The target is DNA polymerase V from Moraxellaceae.

Target sequence: MTSTYPLTAFEIKPVVITTETYHIPIALERVSAGFPSPAAEYMDGSIDLNKHLIKNKKSTFIVRVNSMSMRDAGISIDDELVVDRSVTAECGDIVIALINNEFTVKTLIIETLESDQQKVWLRAENPEFKSIYPRDNEDIEVWGVVTAVIKNVYKRRRKRS

Starting minibinder: PPELGFYLPAAQAPDLSDNELRAMLRMQERDVEENGDDADPATRRAIEILRRALREREERRRQ

Modelled complex:
């Protein structure tokens, strides 16, 4: 067990276990009769959740959601987003973007106009929220691409002592 | 209330631009102002990291 960055007091909420591997068993299905062992991709019968979710540790951030603007994409308040800044965003990706000095989570839309110019805008995935159509003096900066959503569905977290 | 909260390890703050640090800081400070004692402890931790990163950049400029 190690930490690769300075820790101050107690406020790092480690996911944590950055050098420790947890193997979580997965269900294996075999489709080939006579195979002497499982297929190579299922050989150990388990998953390292950090390696499953985090492709590039230095470029990956965890972001907590506090808005319902992406509800129809399955993102709710208190969900945690795995955000990878090394991924090049494409049309249809869910991104963290900086616009007007504010961070937001939206679907990135890139449209090619008749003039071969591109129009870039940010779609809310909830009709109750406004999409963001930048004006001529506004630039969208894509900060990172959302690669996974972690939902905490177990609500009893305050009863420990 | 701000749309997003950031879990920010101190080791990742140096790789962010000044504009990104200030934007994150503004959002997290508004969250604490609006929620008071109900603000997520991760938000207060992120504020400490962001403030320290900005102070260190100012100190380097003075050398």
């Amino acid at each position: 067990m190690t930490s690769t960055y300075p820790l101050t007091a107690f406020e790092i909420k480690p996911v944590v276990i950055t050098t420790e591997t947890y193997h979580i068993p997965i269900a294996l299905e075999r489709v080939s009769a006579g195979f002497p062992s499982p297929a190579a991709e299922y050989m150990d019968g388990s998953i390292d959740l950090n390696k499953h979710l985090i492709k590039n540790k230095k470029s990956t951030f965890i972001v907590r959601v506090n808005s319902m603007s992406m509800r129809d994409a399955g993102i709710s308040i208190d969900d945690e987003l795995v955000v990878d800044r090394s991924v090049t965003a494409e049309c249809g990706d869910i991104v963290i973007a900086l616009i007007n000095n504010e961070f937001t989570v939206k679907t990135l839309i890139i449209e090619t106009l008749e003039s071969d110019q591109q129009k870039v805008w940010l779609r809310a995935e909830n009709p109750e929220f406004k999409s963001i159509y930048p004006r001529d003096n506004e630039d969208i900066e894509v900060w990172g691409v959302v690669t996974a959503v972690i939902k905490n569905v177990y609500k009893r977290r305050r009863k420990r002592s | 209330p701000p749309e997003l909260g950031f879990y920010l390890p101190a080791a990742q703050a140096p790789d962010l631009s000044d504009n990104e640090l200030r934007a994150m800081l503004r959002m997290q400070e508004r969250d604490v102002e609006e929620n008071g004692d109900d603000a997520d402890p991760a938000t207060r931790r992120a504020i400490e990291i962001l403030r320290r990163a900005l102070r260190e950049r100012e100190e380097r400029r003075r050398q």

All structures and effects described here come from computation, not from experiment.

## Candidate 1: position 8

With proline in place of the binder's Leu8, the design is predicted to bind worse. Leu8 rests against target Phe61, whereas the proline version finds no reliable binding mode. Proline may cover that ring less well or distort the loop after the binder's strand.

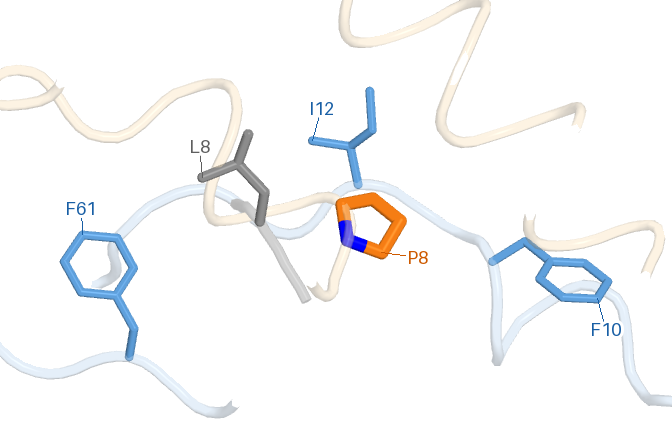
Proline in place of Leu8 near target Phe10, Ile12 and Phe61, with the old side chain gray, the new one orange and target residues blue. Here and below, any dashes link polar atoms that lie close in one sampled model; the discussion ignores those that don't recur across predictions.

## Candidate 2: position 5

Phenylalanine in place of Gly5 leaves the modelled interaction about the same. The strand keeps its backbone hydrogen bond to target Arg64, and the ring adds contact with Arg64 and Asn66. The binder's Glu3 loses a hydrogen bond to target Ser69, perhaps offsetting the gain. The substitution is not kept.

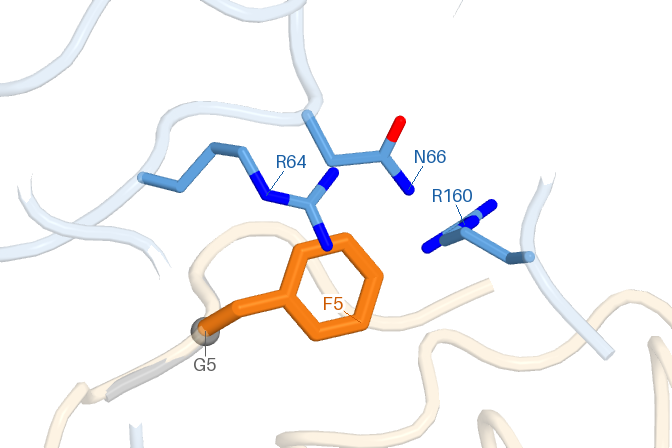
Phenylalanine in place of Gly5, beside target Arg64 and Asn66.

## Candidate 3: positions 9, 11 and 20

This candidate has threonine in place of Pro9, glutamate in place of Ala11 and alanine in place of Glu20, and is predicted to bind far better. Positions 9 and 11 make no lasting target contact before or after. Glu20, in the second helix, forms a salt bridge with target Arg85, but also presses its charge against Phe103 and Trp143, close to the like-charged Glu141. Alanine only grazes this patch. Removing a poorly placed charge may explain the gain, though no substitution is tested alone. All three are carried forward.

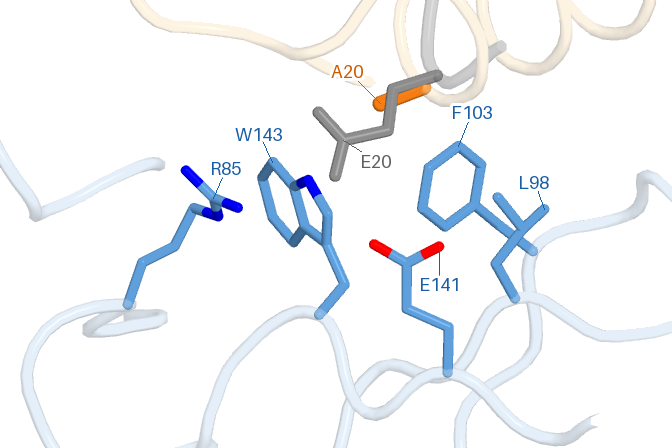
Alanine in place of Glu20, near target Arg85, Phe103, Glu141 and Trp143.

## Candidate 4: positions 6, 12 and 19

Asparagine in place of Phe6, leucine in place of Gln12 and methionine in place of Asn19 make the modelled interaction much weaker. No dependable complex emerges. Phe6 normally fills a hydrophobic patch of target Val63, Phe103 and Trp143, which should suit asparagine poorly. Leucine also cannot reproduce the hydrogen bond from Gln12 to the backbone of target Thr60. Asn19 has little contact to lose.

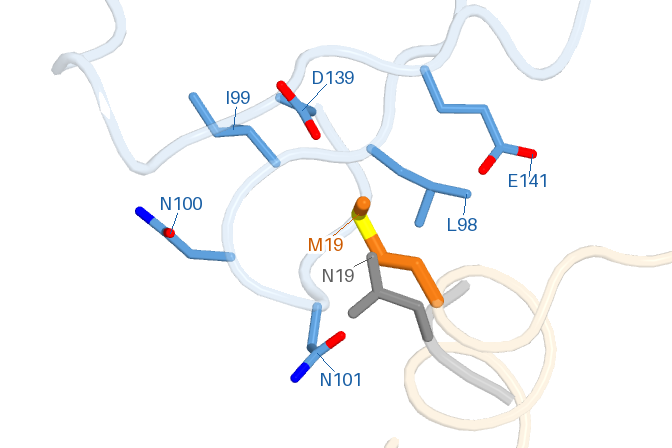
Methionine in place of Asn19, near target Leu98, Asn101 and Glu141.

## Candidate 5: position 3

Given aspartate in place of Glu3, the binder is predicted to bind far worse. Glutamate forms a salt bridge with target Lys106 and hydrogen bonds to Thr104 and the Val105 backbone. Aspartate loses all of these, retaining only the backbone bond to Asn66 and contact with Ser67. The charge is the same, so a side chain one carbon shorter apparently cannot reach.

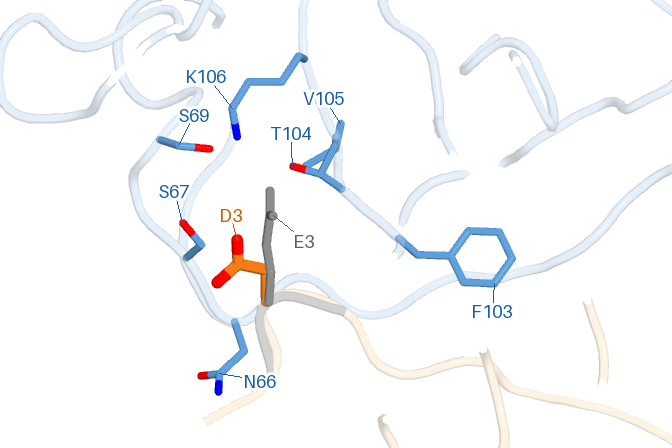
Aspartate in place of Glu3, with target Asn66, Thr104, Val105 and Lys106.

## Candidate 6: positions 6, 20 and 45

The modelled interaction gets much weaker with proline in place of Phe6, glutamate in place of Ala20 and glutamate in place of Arg45. The binder has no convincing placement. Proline is the likeliest cause, since it removes the ring from the hydrophobic patch and fits poorly in a strand. Glu20 returns a charge to the neighbourhood of target Glu141, while Arg45 has no steady contact to give up.

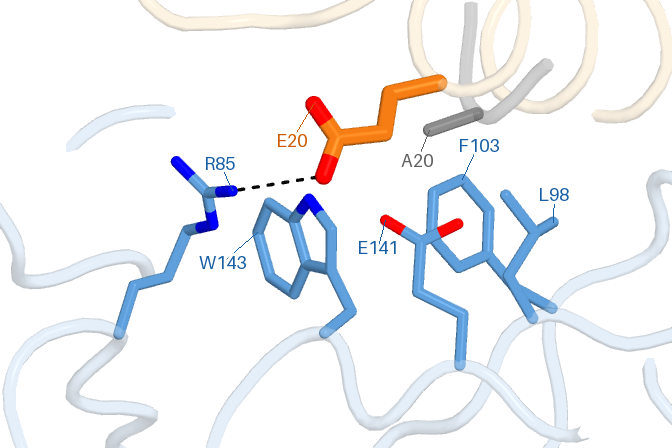
Glutamate in place of Ala20, near target Arg85, Phe103, Glu141 and Trp143.

## Candidate 7: position 19

Lysine in place of Asn19 is predicted to bind better. Asparagine only brushes target Leu98, Asn101 and Glu141, whereas lysine lays its longer chain against Leu98. Its positive charge may also suit the nearby Glu141, although no salt bridge appears. The binder's Arg26 loses some contact with target Asn101. Lys19 joins the best design so far.

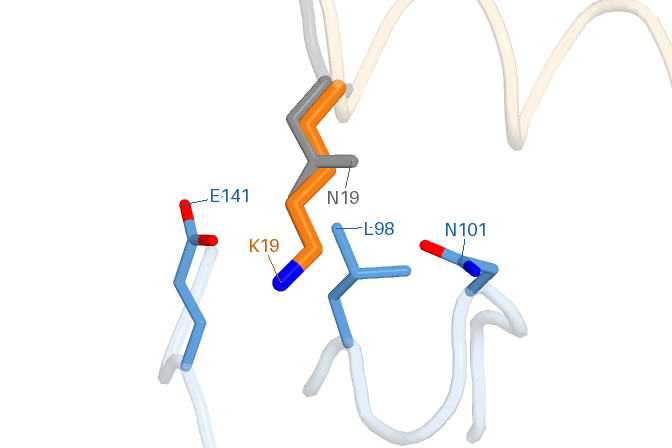
Lysine in place of Asn19, beside target Leu98, Asn101 and Glu141.

## Candidate 8: position 41

Alanine in place of Pro41 makes no appreciable difference to predicted binding. Neither residue, in the third helix, holds a contact with the target. Proline stays.

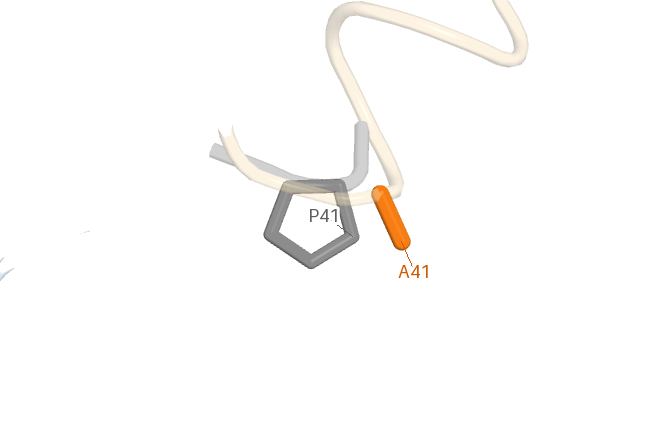
Alanine in place of Pro41, with no target residue close enough to show.

## Candidate 9: positions 5, 6 and 40

With phenylalanine in place of Gly5, isoleucine in place of Phe6 and proline in place of Asp40, the modelled interaction gets much stronger. Phe5 again lies against target Arg64 and Asn66. Isoleucine, a branched residue that favors strands, keeps the hydrophobic contacts of Phe6 and adds target Phe61. Pro40 trades a salt bridge with target Arg64 for packing against it.

Elsewhere, the binder's Tyr7 switches its side-chain hydrogen bond from target Glu80 to Arg64, and its Gln12 gains bonds to the backbone of target Lys57 and Lys58. Phe5 alone made no difference earlier, so the gain probably depends on the other substitutions or on the combination. All three are kept.

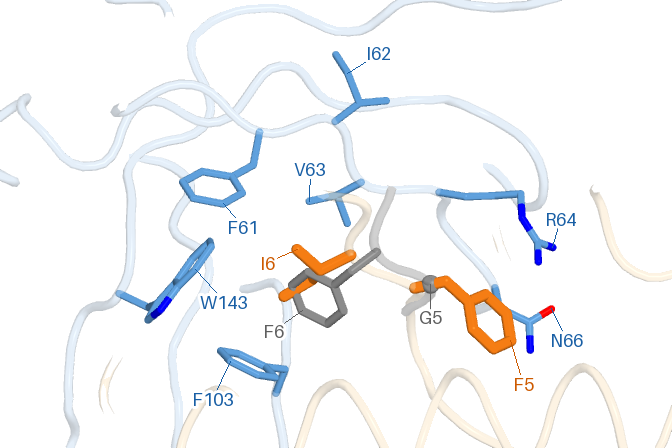
Isoleucine in place of Phe6 and phenylalanine in place of Gly5, with target Phe61, Val63, Arg64, Phe103 and Trp143.

## Candidate 10: position 20

The design with proline in place of Ala20 is predicted to bind far worse. Proline actually makes fuller contact with target Leu98, Phe103 and Trp143, but the binder shifts. Its Ile6 leaves target Phe61, and its Gln12 loses the bonds to target Lys57 and Lys58. Proline probably disturbs the helix, at a cost the extra packing cannot repay.

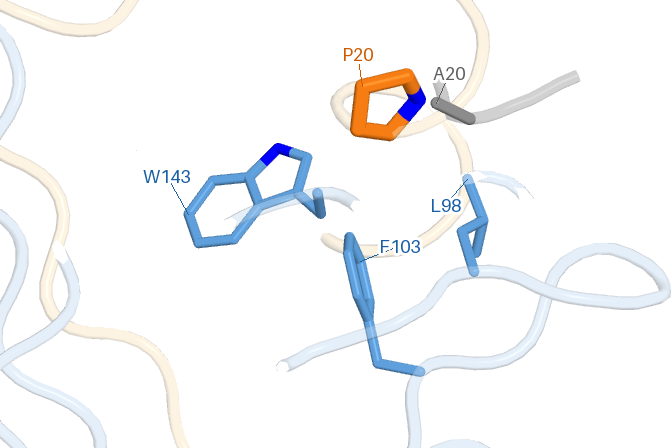
Proline in place of Ala20, against target Leu98, Phe103 and Trp143.

## Candidate 11: positions 3, 38 and 40

Here lysine in place of Glu3, glutamate in place of Asp38 and serine in place of Pro40 give a much weaker modelled interaction. Lys3 retains only the backbone bond to target Asn66, and its charge should be repelled by target Lys106. Ser40 lets go of target Arg64, as does the binder's Asp31, and position 38 loses a faint contact with target Ser161. Both Lys3 and Ser40 plausibly contribute.

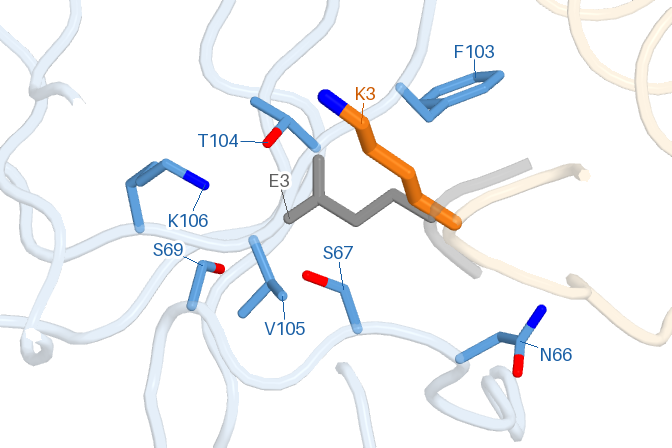
Lysine in place of Glu3, near target Ser69, Thr104 and Lys106.

## Candidate 12: positions 3, 5 and 16

Combining methionine in place of Glu3, leucine in place of Phe5 and phenylalanine in place of Leu16 yields a design predicted to bind far worse. The binder moves: positions 3 and 5 lose all stable contact, and its Leu4 leaves target Val63, Phe103 and Thr104. Phe16 still meets target Phe61, Arg85 and Trp143, as leucine does. Losing the polar anchor at position 3 may be what releases the strand.

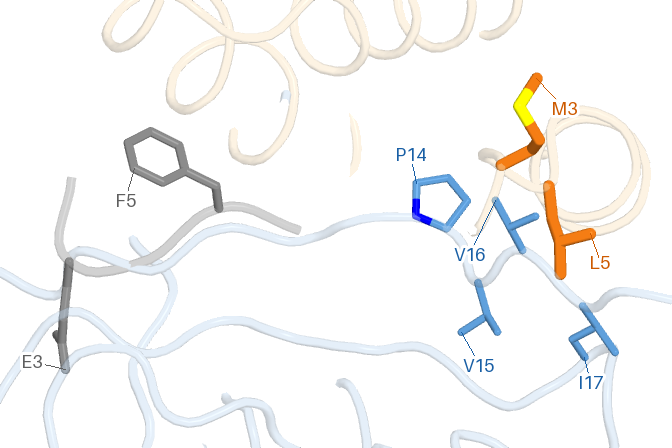
Methionine in place of Glu3 and leucine in place of Phe5, with the old binder overlaid on the new position, near target Pro14, Val15, Val16 and Ile17.

## Candidate 13: position 4

Predicted binding is essentially unchanged by valine in place of Leu4. Valine loses target Thr104 but still touches Val63, Phe103 and Val105, which seems to be enough. Leucine is retained.

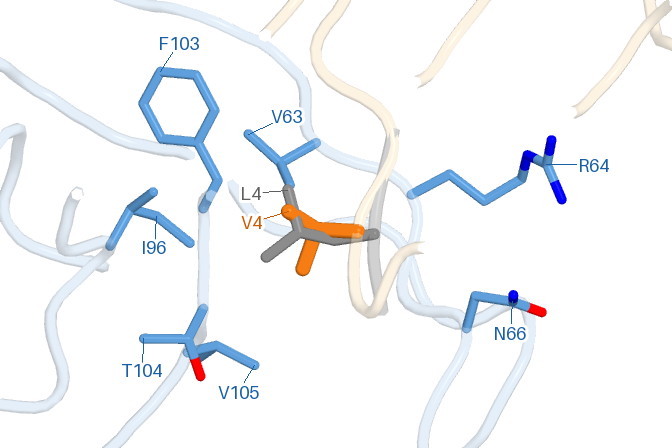
Valine in place of Leu4, among target Val63, Phe103, Thr104 and Val105.

## Candidate 14: positions 1, 2 and 6

Glycine in place of Pro1, arginine in place of Pro2 and asparagine in place of Ile6 weaken the modelled interaction greatly. No trustworthy binding mode remains. Pro1 only skims target Asn66, and Pro2 bonds to it through the backbone. Ile6, however, sits among target Phe61, Val63, Phe103 and Trp143. As in candidate 4, a polar amide in this hydrophobic patch is the main suspect.

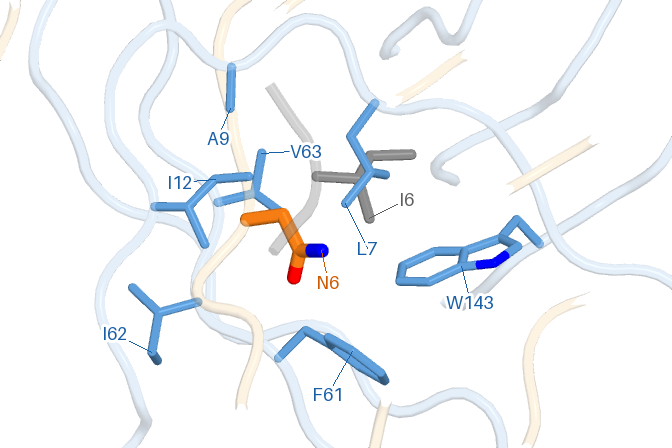
Asparagine in place of Ile6, near target Phe61, Val63 and Trp143.

## Candidate 15: position 48

With alanine in place of Glu48, the modelled interaction holds about steady. This third-helix position has no persistent target contact with either side chain, and glutamate stays.

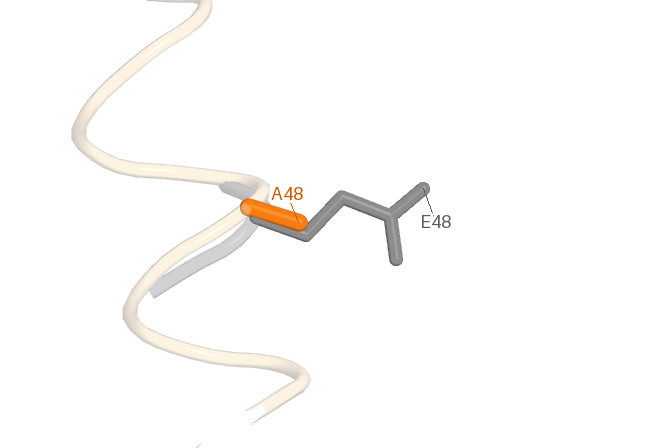
Alanine in place of Glu48, with no target residue within drawing range.

## Candidate 16: positions 4, 12 and 23

A binder with phenylalanine in place of Leu4, isoleucine in place of Gln12 and phenylalanine in place of Ala23 is predicted to bind far worse. It cannot be docked with confidence. Leu4 and Ala23 both touch target Phe103, so larger rings may crowd it. Isoleucine also forfeits the hydrogen bonds from Gln12 to the backbone of target Lys57, Lys58 and Thr60. These effects cannot be separated.

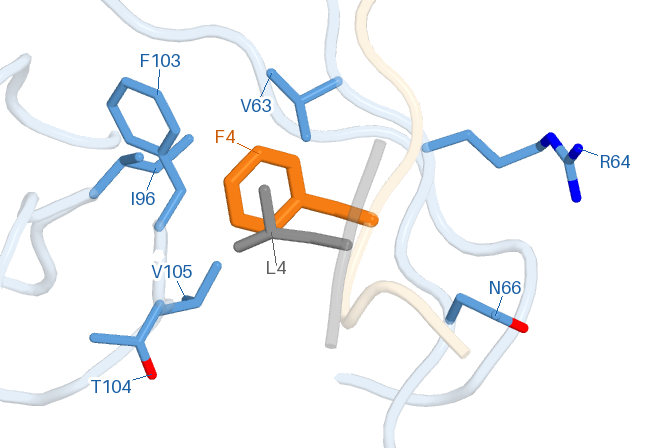
Phenylalanine in place of Leu4, near target Val63, Ile96, Phe103 and Val105.

## Candidate 17: position 40

The modelled interaction gets weaker with serine in place of Pro40. Serine does not maintain contact with target Arg64, and the salt bridge between that arginine and the binder's Asp31 disappears. Proline may help hold the loop and the arginine in position, so it stays.

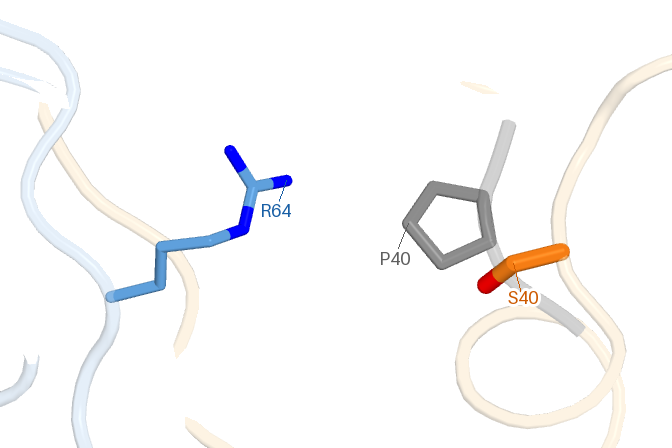
Serine in place of Pro40, near target Arg64.

## What the predictions favor

The best design overall is candidate 9, which is predicted to bind far better than the starting design. It carries the substitutions Phe5, Ile6, Thr9, Glu11, Lys19, Ala20 and Pro40.

Final sequence: PPELFIYLTAEQAPDLSDKALRAMLRMQERDVEENGDDAPPATRRAIEILRRALREREERRRQ

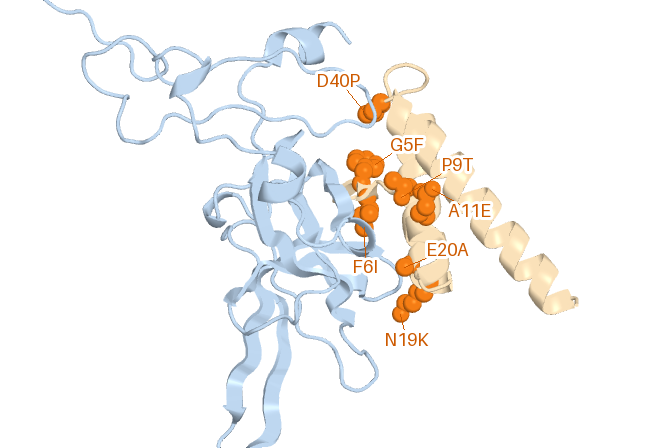
The final complex, with the target pale blue, the binder pale orange and the side chains that differ from the start as orange spheres.

The predictions favor a binder strand that pairs with the target backbone from Ile62 to Asn66, anchored by a glutamate at position 3 that reaches target Thr104 and Lys106. Leucine or valine at 4 and isoleucine at 6 suit the hydrophobic surface around target Val63 and Phe103. The binder's Leu8, Leu16, Ala23, Met24 and Met27 extend this cover across target Phe61, Phe103 and Trp143.

At the edges, the models favor glutamine at 12 to bond with the target backbone, lysine at 19 against target Leu98, and a small, uncharged helix former at 20. The binder's Phe5, Tyr7, Asp31 and Pro40 surround target Arg64. Positions 41 and 48 tolerate alanine.

The clearest things to avoid are a shorter side chain at 3, proline at 8 or 20, and serine at 40. Combined substitutions also argue, less directly, against losing the negative charge at 3, asparagine or proline at 6, a hydrophobic residue at 12, and bulky rings at 4 and 23.